Interviewer: An arginine juts from a helix of our target, beside a patch of aromatic side chains. The protein is a bacterial methylated-DNA--protein-cysteine methyltransferase, a DNA repair enzyme, and the binder is a helical miniprotein of 78 residues.

The target sequence is: MIYAFEFKTKTLSLDITVSDKYVEEIRIKNSDSKPFNYKDDIRLLSENDCSRLRHLSNLINLLDNYFSRKSTDFCEIPVNFAPYSYFSEGILKTLRNVKYGTTMSYKELARTAGYDERYSRACATALSINKTPIIIPCHRIIYSDGKPGGYSSGGGISLKIRLLAIEQNTNQLIA

The starting design is: GARERVRRASALFDAAEAESEEAERRFFREQGEGSDLEAFQRNDPEFRRLEAKFMRRVNELARAEPNLRRVLRELGLA

Modelled complex:
């Protein structure tokens, strides 16, 4: 069974889908965007129903903290890695341990995952297919020269800059 | 043997990466240096085909190369 829940902030809206075991996908959009229309076999949950799914309830609490600009760790939120290829799964599992408020280069990510730095382009591609941004913090990976890069799930460079600004405790995203 | 399989996989990796990089260079030559590369990479069907090929070569090489952290990850120890 797949369930859906919409998490809203002042500027962003997160369309979250979960199964009985995992958080399956997060889609990030501007808060004034139209609600996503789910297929008939997806159950839309209210806030009161979320307590029945512990992983969703935990995620909502962590998201509340995160968007309140509090240091937040999503490492215990269950993510389904089955959809990913061998390489991408390894990269994304490594990526989820990159800490709040820090950054890492694509080359450093490859090395940390146990791969030669020649794999850095492949890391960027793996990050672009991340179904659960924020939980798996693809926004924390930047080029070695400090540029944010273009490969980011769920919104490109603009969203990456916004999420990094949240973690830097800046006022750029509050307006 | 195993070493020859890794060498072939590595050569295919390099060739596929070069194809994707050349497609990006061609995009900038045709559209200009300020053009939106990310939108091109996301939407261009031929580029998507080249990147899918590249990622297949990546997975082939990654499986063929010995790697301690990779082995530990497969065993659930990392």
């Amino acid at each position: 069974m797949i369930y859906a829940f919409e998490f809203k902030t002042k500027t962003l809206s997160l369309d979250i889908t979960v199964s009985d075991k995992y958080v399956e996908e997060i889609r990030i959009k501007n808060s004034d965007s139209k609600p996503f229309n789910y297929k008939d076999d997806i159950r839309l949950l209210s806030e009161n129903d979320c307590s029945r799914l512990r992983h969703l309830s935990n995620l909502i609490n962590l998201l509340d903290n995160y968007f309140s600009r509090k240091s937040t760790d999503f490492c215990e939120i269950p993510v389904n890695f089955a959809p990913y290829s061998y390489f991408s799964e390894g990269i994304l599992k490594t990526l989820r341990n990159v800490k709040y408020g820090t950054t890492m280069s694509y080359k450093e990510l490859a090395r940390t995952a146990g791969y030669d730095e020649r794999y850095s382009r492949a890391c960027a591609t793996a990050l672009s297919i991340n179904k659960t941004p924020i939980i798996i913090p693809c926004h924390r990976i930047i080029y070695s020269d400090g540029k944010p890069g273009g490969y980011s799930s769920g919104g490109g460079i603009s969203l990456k800059i916004r999420l990094l600004a949240i973690e830097q405790n800046t006022n750029q995203l509050i307006a | 043997g195993a070493r020859e399989r890794v060498r072939r996989a590595s050569a295919l990796f390099d060739a596929a990466e070069a194809e994707s990089e050349e497609a990006e260079r061609r995009f900038f030559r045709e559209q200009g240096e300020g053009s939106d590369l990310e939108a091109f990479q996301r939407n261009d069907p031929e580029f998507r085909r080249l990147e899918a090929k590249f990622m297949r070569r990546v997975n082939e090489l990654a499986r063929a190369e010995p790697n301690l952290r990779r082995v530990l990850r497969e065993l659930g120890l990392a």

How do they meet?

Designer: That arginine is the target's R121, which forms salt bridges with the binder's E24 and E51. The binder's first helix also meets target R118, while its third lays hydrophobic side chains across target F87, Y119 and A122. Every residue we discuss from 85 upward belongs to the target. All these structures and binding outcomes are computational estimates, and none has been measured.

Interviewer: What happens with R3E, S20A, S35A and Q41R?

Designer: That set is computed to be strongly unfavorable, so the start remains the working design. Binder Q41 originally hydrogen-bonds to target Y151 and rests against it, while the other three positions make little or no contact. The variant has no reliable placement on the target, and I can't single out a cause.

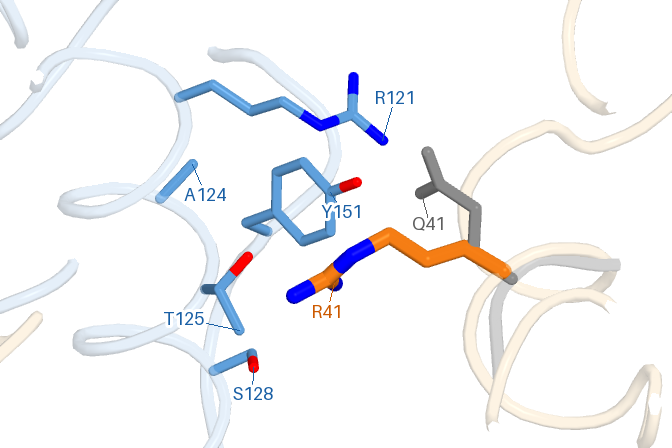
Q41R is overlaid on the earlier pose near target R121 and Y151, with the old side chain gray, the new one orange and target residues blue. Only one of the repeated predictions is pictured each time, with dashes for its possible hydrogen bonds; the text goes by what most predictions agree on, which may be fewer bonds.

Interviewer: And F13E with F54Y?

Designer: The pair is computed to be highly unfavorable. In the working design, F13 lies against target R118 and Y119, and F54 against R121 and A122. With the mutations, no convincing complex emerges. A charge or a hydroxyl may be costly to bury there, though either mutation could be responsible.

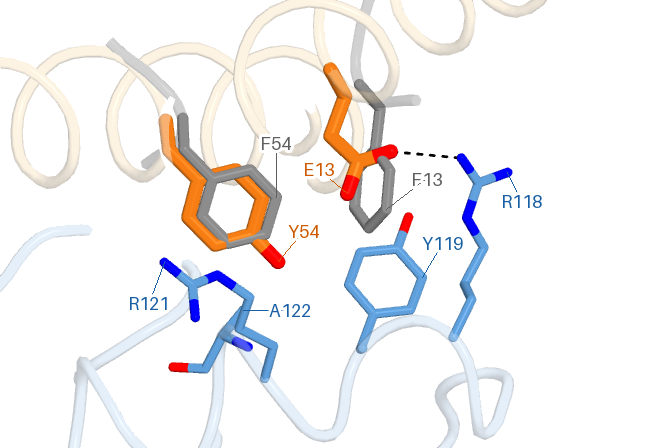
F13E and F54Y are shown with target R118, Y119, R121 and A122.

Interviewer: How about S20Y, F27V, E38A and Q41R?

Designer: They are computed to be roughly neutral and aren't kept. Y20 leans on target R121 and hydrogen-bonds to T125, and binder E17 and E21 gain salt bridges to R121. But positions 38 and 41 let go of G150 and Y151, and E51 loses its bonds to R121 and T125. Position 27 stays off the interface. The gains and losses seem to cancel.

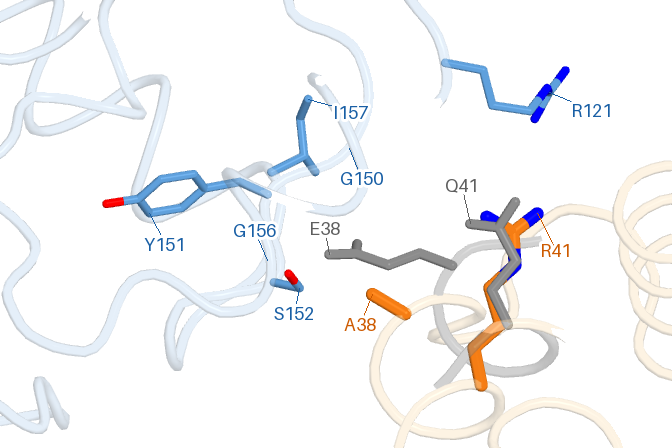
E38A and Q41R appear near target R121, G150 and Y151.

Interviewer: What comes of E24Y, F47W, F54R and N59F?

Designer: This design is computed to be unfavorable by a wide margin, with no dependable binding geometry. It removes the acid that pairs with target R121 and puts a positive charge where F54 touches that arginine. It also gives up N59's hydrogen bonds to S85 and the backbone of Y86 and F87, which a phenylalanine side chain cannot make. F47 only grazes the target beforehand. Any of these changes might contribute.

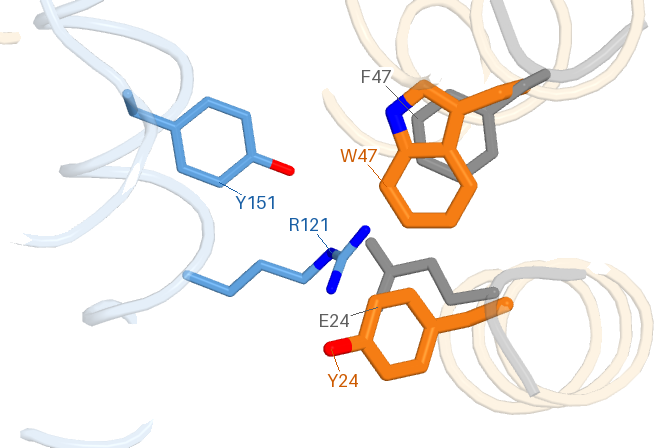
E24Y and F47W are superimposed on the earlier pose beside target R121 and Y151.

Interviewer: Take S10V, N67M, R69W and R70V.

Designer: Together they are computed to be very unfavorable. Valine lacks the hydroxyl with which S10 hydrogen-bonds to target R118. N67 has no lasting contact, and R69 and R70 merely brush G114 and Y86. Making these polar positions hydrophobic could also disturb the binder itself, but the variant's placement is too uncertain to say.

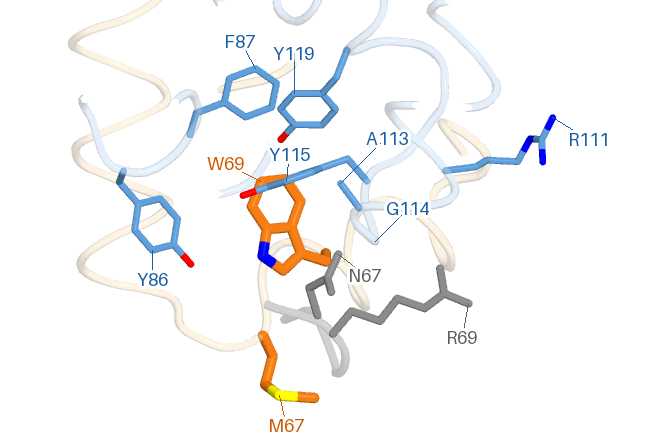
R69W and N67M are laid onto the earlier pose near target Y86, G114 and Y115.

Interviewer: What do E17M and S20V do?

Designer: They are computed to be sharply unfavorable, leaving no trustworthy complex. Binder E17 rests against target R121, and S20 sits at the edge of that arginine's reach. My inference is that two nonpolar replacements suit its charged surroundings poorly. Valine is also a weak helix former.

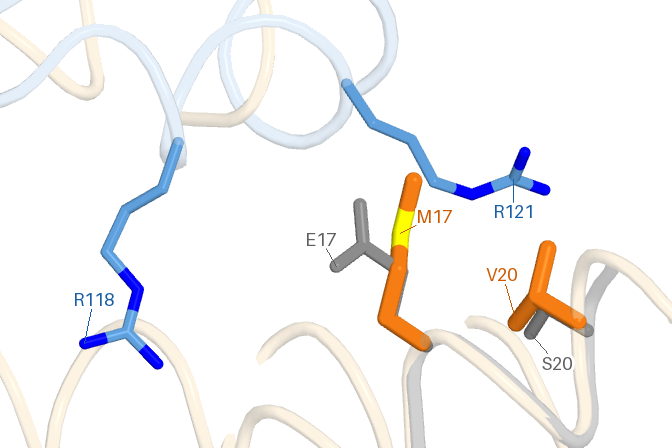
E17M and S20V are overlaid on the earlier pose with target R118 and R121.

Interviewer: And Q41L with L61H?

Designer: That combination is computed to be strongly unfavorable, although here the new contacts can be read. L41 loses the hydrogen bond to target Y151 and hardly reaches it. H61 keeps leucine's contact with Y119 and adds a hydrogen bond, while binder E65 loses its own to that tyrosine. S20 gains one to R121. New hydrogen bonds evidently don't guarantee better predicted binding.

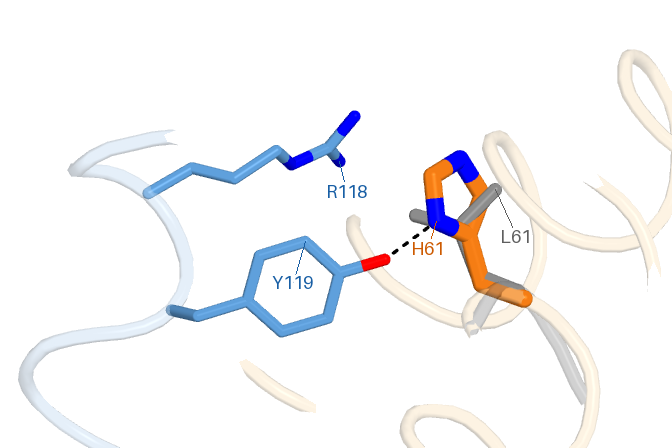
L61H is shown beside target R118 and Y119.

Interviewer: Where do M55L and R70Y lead?

Designer: To a design computed to be far less favorable, with no clear docking arrangement. Binder M55 normally fits among target F87, A122 and T125, whereas R70 only skims Y86. Branched leucine may fit that space less well than flexible methionine, but its effect isn't isolated.

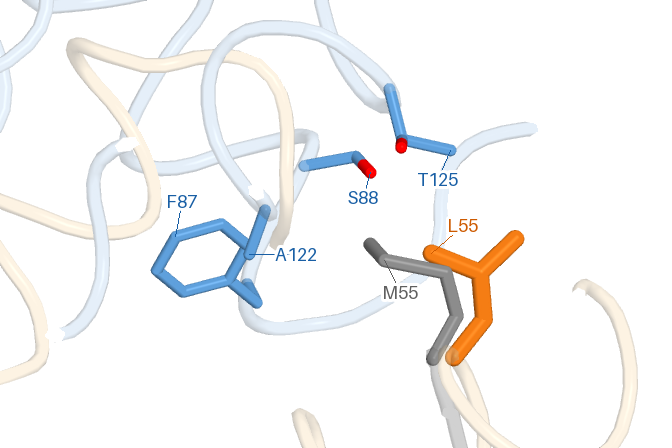
M55L is placed on the earlier pose among target F87, A122 and T125.

Interviewer: What about M55T and N67V?

Designer: These too are computed to be heavily unfavorable, and the binding arrangement is unresolved. Threonine is shorter and more polar than methionine, so it may fail to span target F87, A122 and T125. N67 has no steady contact to lose, though valine there could weaken the helix.

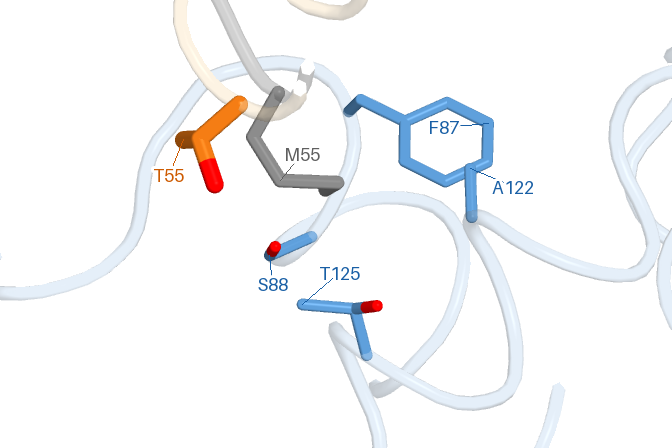
M55T is superimposed on the earlier pose near target F87, A122 and T125.

Interviewer: Suppose the design has F54Y, M55Y, V58L and L61M.

Designer: The result is computed to be very unfavorable. The original four form the binder's hydrophobic face, with V58 against target F87, Y119 and A122. A side chain as small as A122 lets a helix come close, so larger replacements might crowd it. There is no reliable model of the new contacts to confirm that.

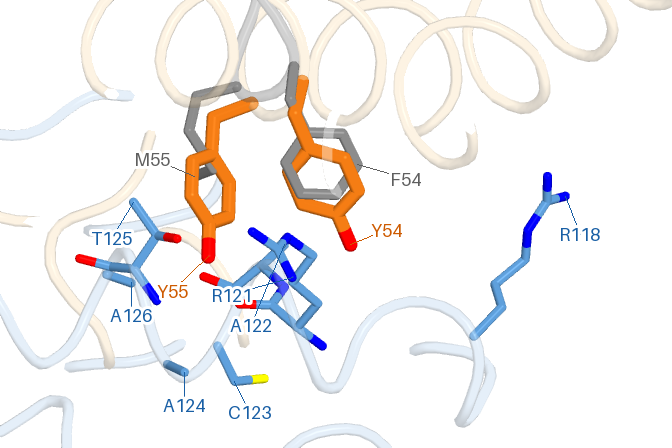
F54Y and M55Y are overlaid on the earlier pose around target R121, A122 and T125.

Interviewer: How do S10H, E38Q, E51D and L61Q fare?

Designer: They are computed to be markedly unfavorable, and the binder finds no convincing position. Beforehand, S10 bonds to target R118, E38 touches G150, E51 bonds to R121 and T125, and L61 lies against Y119. With size, charge and polarity changing across so much of the interface, the cause stays open.

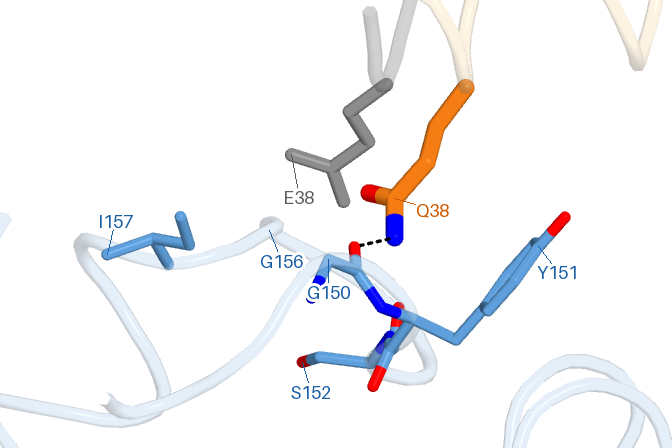
E38Q appears with target G150, Y151 and S152.

Interviewer: And D14E with M55L?

Designer: This pair is computed to be strongly unfavorable, again without a dependable complex. Lengthening D14 could upset its salt bridge to target R118, and leucine could disturb the fit against F87, A122 and T125. Both designs containing M55L fare badly, which casts suspicion on it, but each carries another mutation.

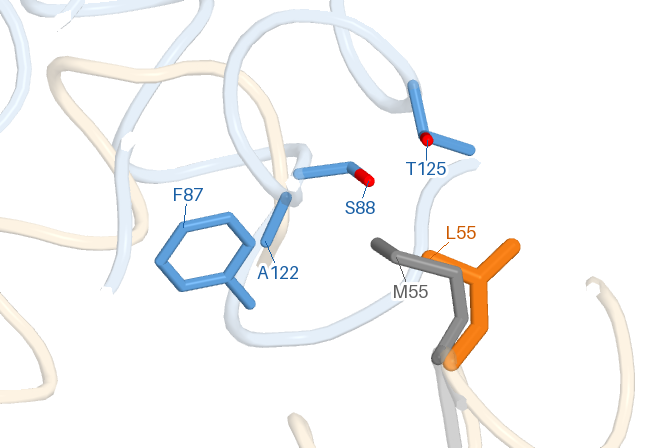
M55L is laid onto the earlier pose beside target F87, S88, A122 and T125.

Interviewer: What happens with E24D, Q41R, R63L and P66A?

Designer: The set is computed to be favorable, and it becomes the working design. D24 keeps the salt bridge to target R121. L63 lies against Y86 as the arginine does before it, and A66 adds a contact with that ring. Leucine suits an aromatic neighbor, and replacing proline may steady the helix. Binder E51 and N59 also settle against T125 and S85.

There are apparent costs. R41 gives up Y151 and brings its positive charge near R121, which loses its contact with E17 and its salt bridge with E51. No single mutation can take the credit.

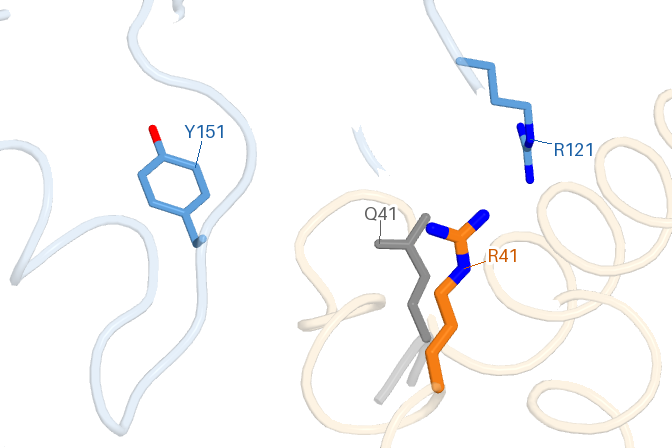
Q41R is shown with target R121 and Y151.

Interviewer: On that background, what do S20Y and E51T do?

Designer: They are computed to make little difference, so the working design stands. Y20, like serine, only grazes target R121, and T51 loses the hydrogen bond and most of the contact with T125. Binder E17 and E21 gain salt bridges to R121 as D24 loses its own, and R41 is no longer close to that charge. The arginine seems able to trade acidic partners.

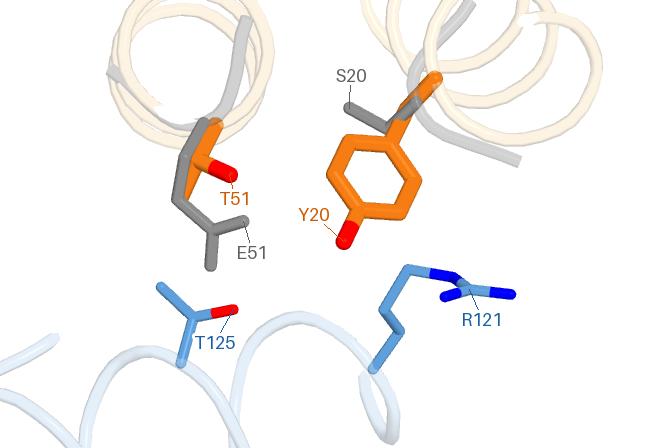
E51T and S20Y appear beside target R121 and T125.

Interviewer: And S20E with F28L?

Designer: That pair is computed to be favorable, and both mutations join the working design. Where serine scarcely reaches target R121, E20 lies along it and forms a salt bridge, although binder E51 loses its hydrogen bond to T125. Position 28 has no steady target contact before or after. Glutamate's length and charge offer the likelier explanation, but an indirect effect of L28 remains possible.

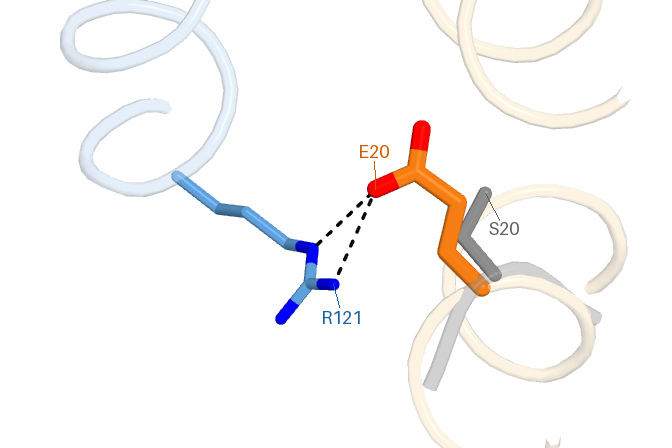
S20E is shown next to target R121.

Interviewer: Which design comes out best overall?

Designer: The one carrying S20E, E24D, F28L, Q41R, R63L and P66A. It is computed to be far more favorable than the start, with a confidently predicted interface.

Its sequence is: GARERVRRASALFDAAEAEEEEADRRFLREQGEGSDLEAFRRNDPEFRRLEAKFMRRVNELALAEANLRRVLRELGLA

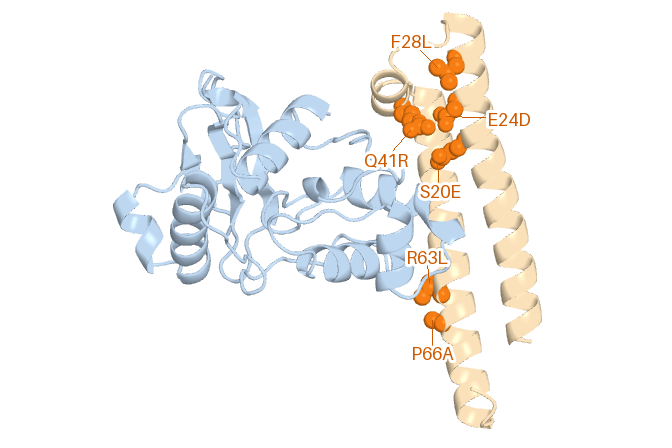
The whole final complex shows the target in pale blue and the binder in pale orange, with side chains that differ from the start as orange spheres.

Interviewer: So what does this target want from a binder?

Designer: The predictions favor acids around its arginines: binder E20 and D24 pairing with R121, E17 alongside, and D14 with the small, polar S10 at R118. They also favor a closely fitted hydrophobic face, with phenylalanines at 13 and 54, methionine at 55, valine at 58 and leucine at 61, covering target F87, Y119 and A122. At its edge, nonpolar A62 and L63 meet Y86, N59 hydrogen-bonds to the target backbone, and E65 bonds to Y119.

R41 is tolerated near R121, but nothing shows that it helps. Since the mutations always come in groups, the cautions are inferences: avoid adding bulk or polarity to the hydrophobic face, replacing M55, or swapping the acids around R121 for hydrophobic side chains.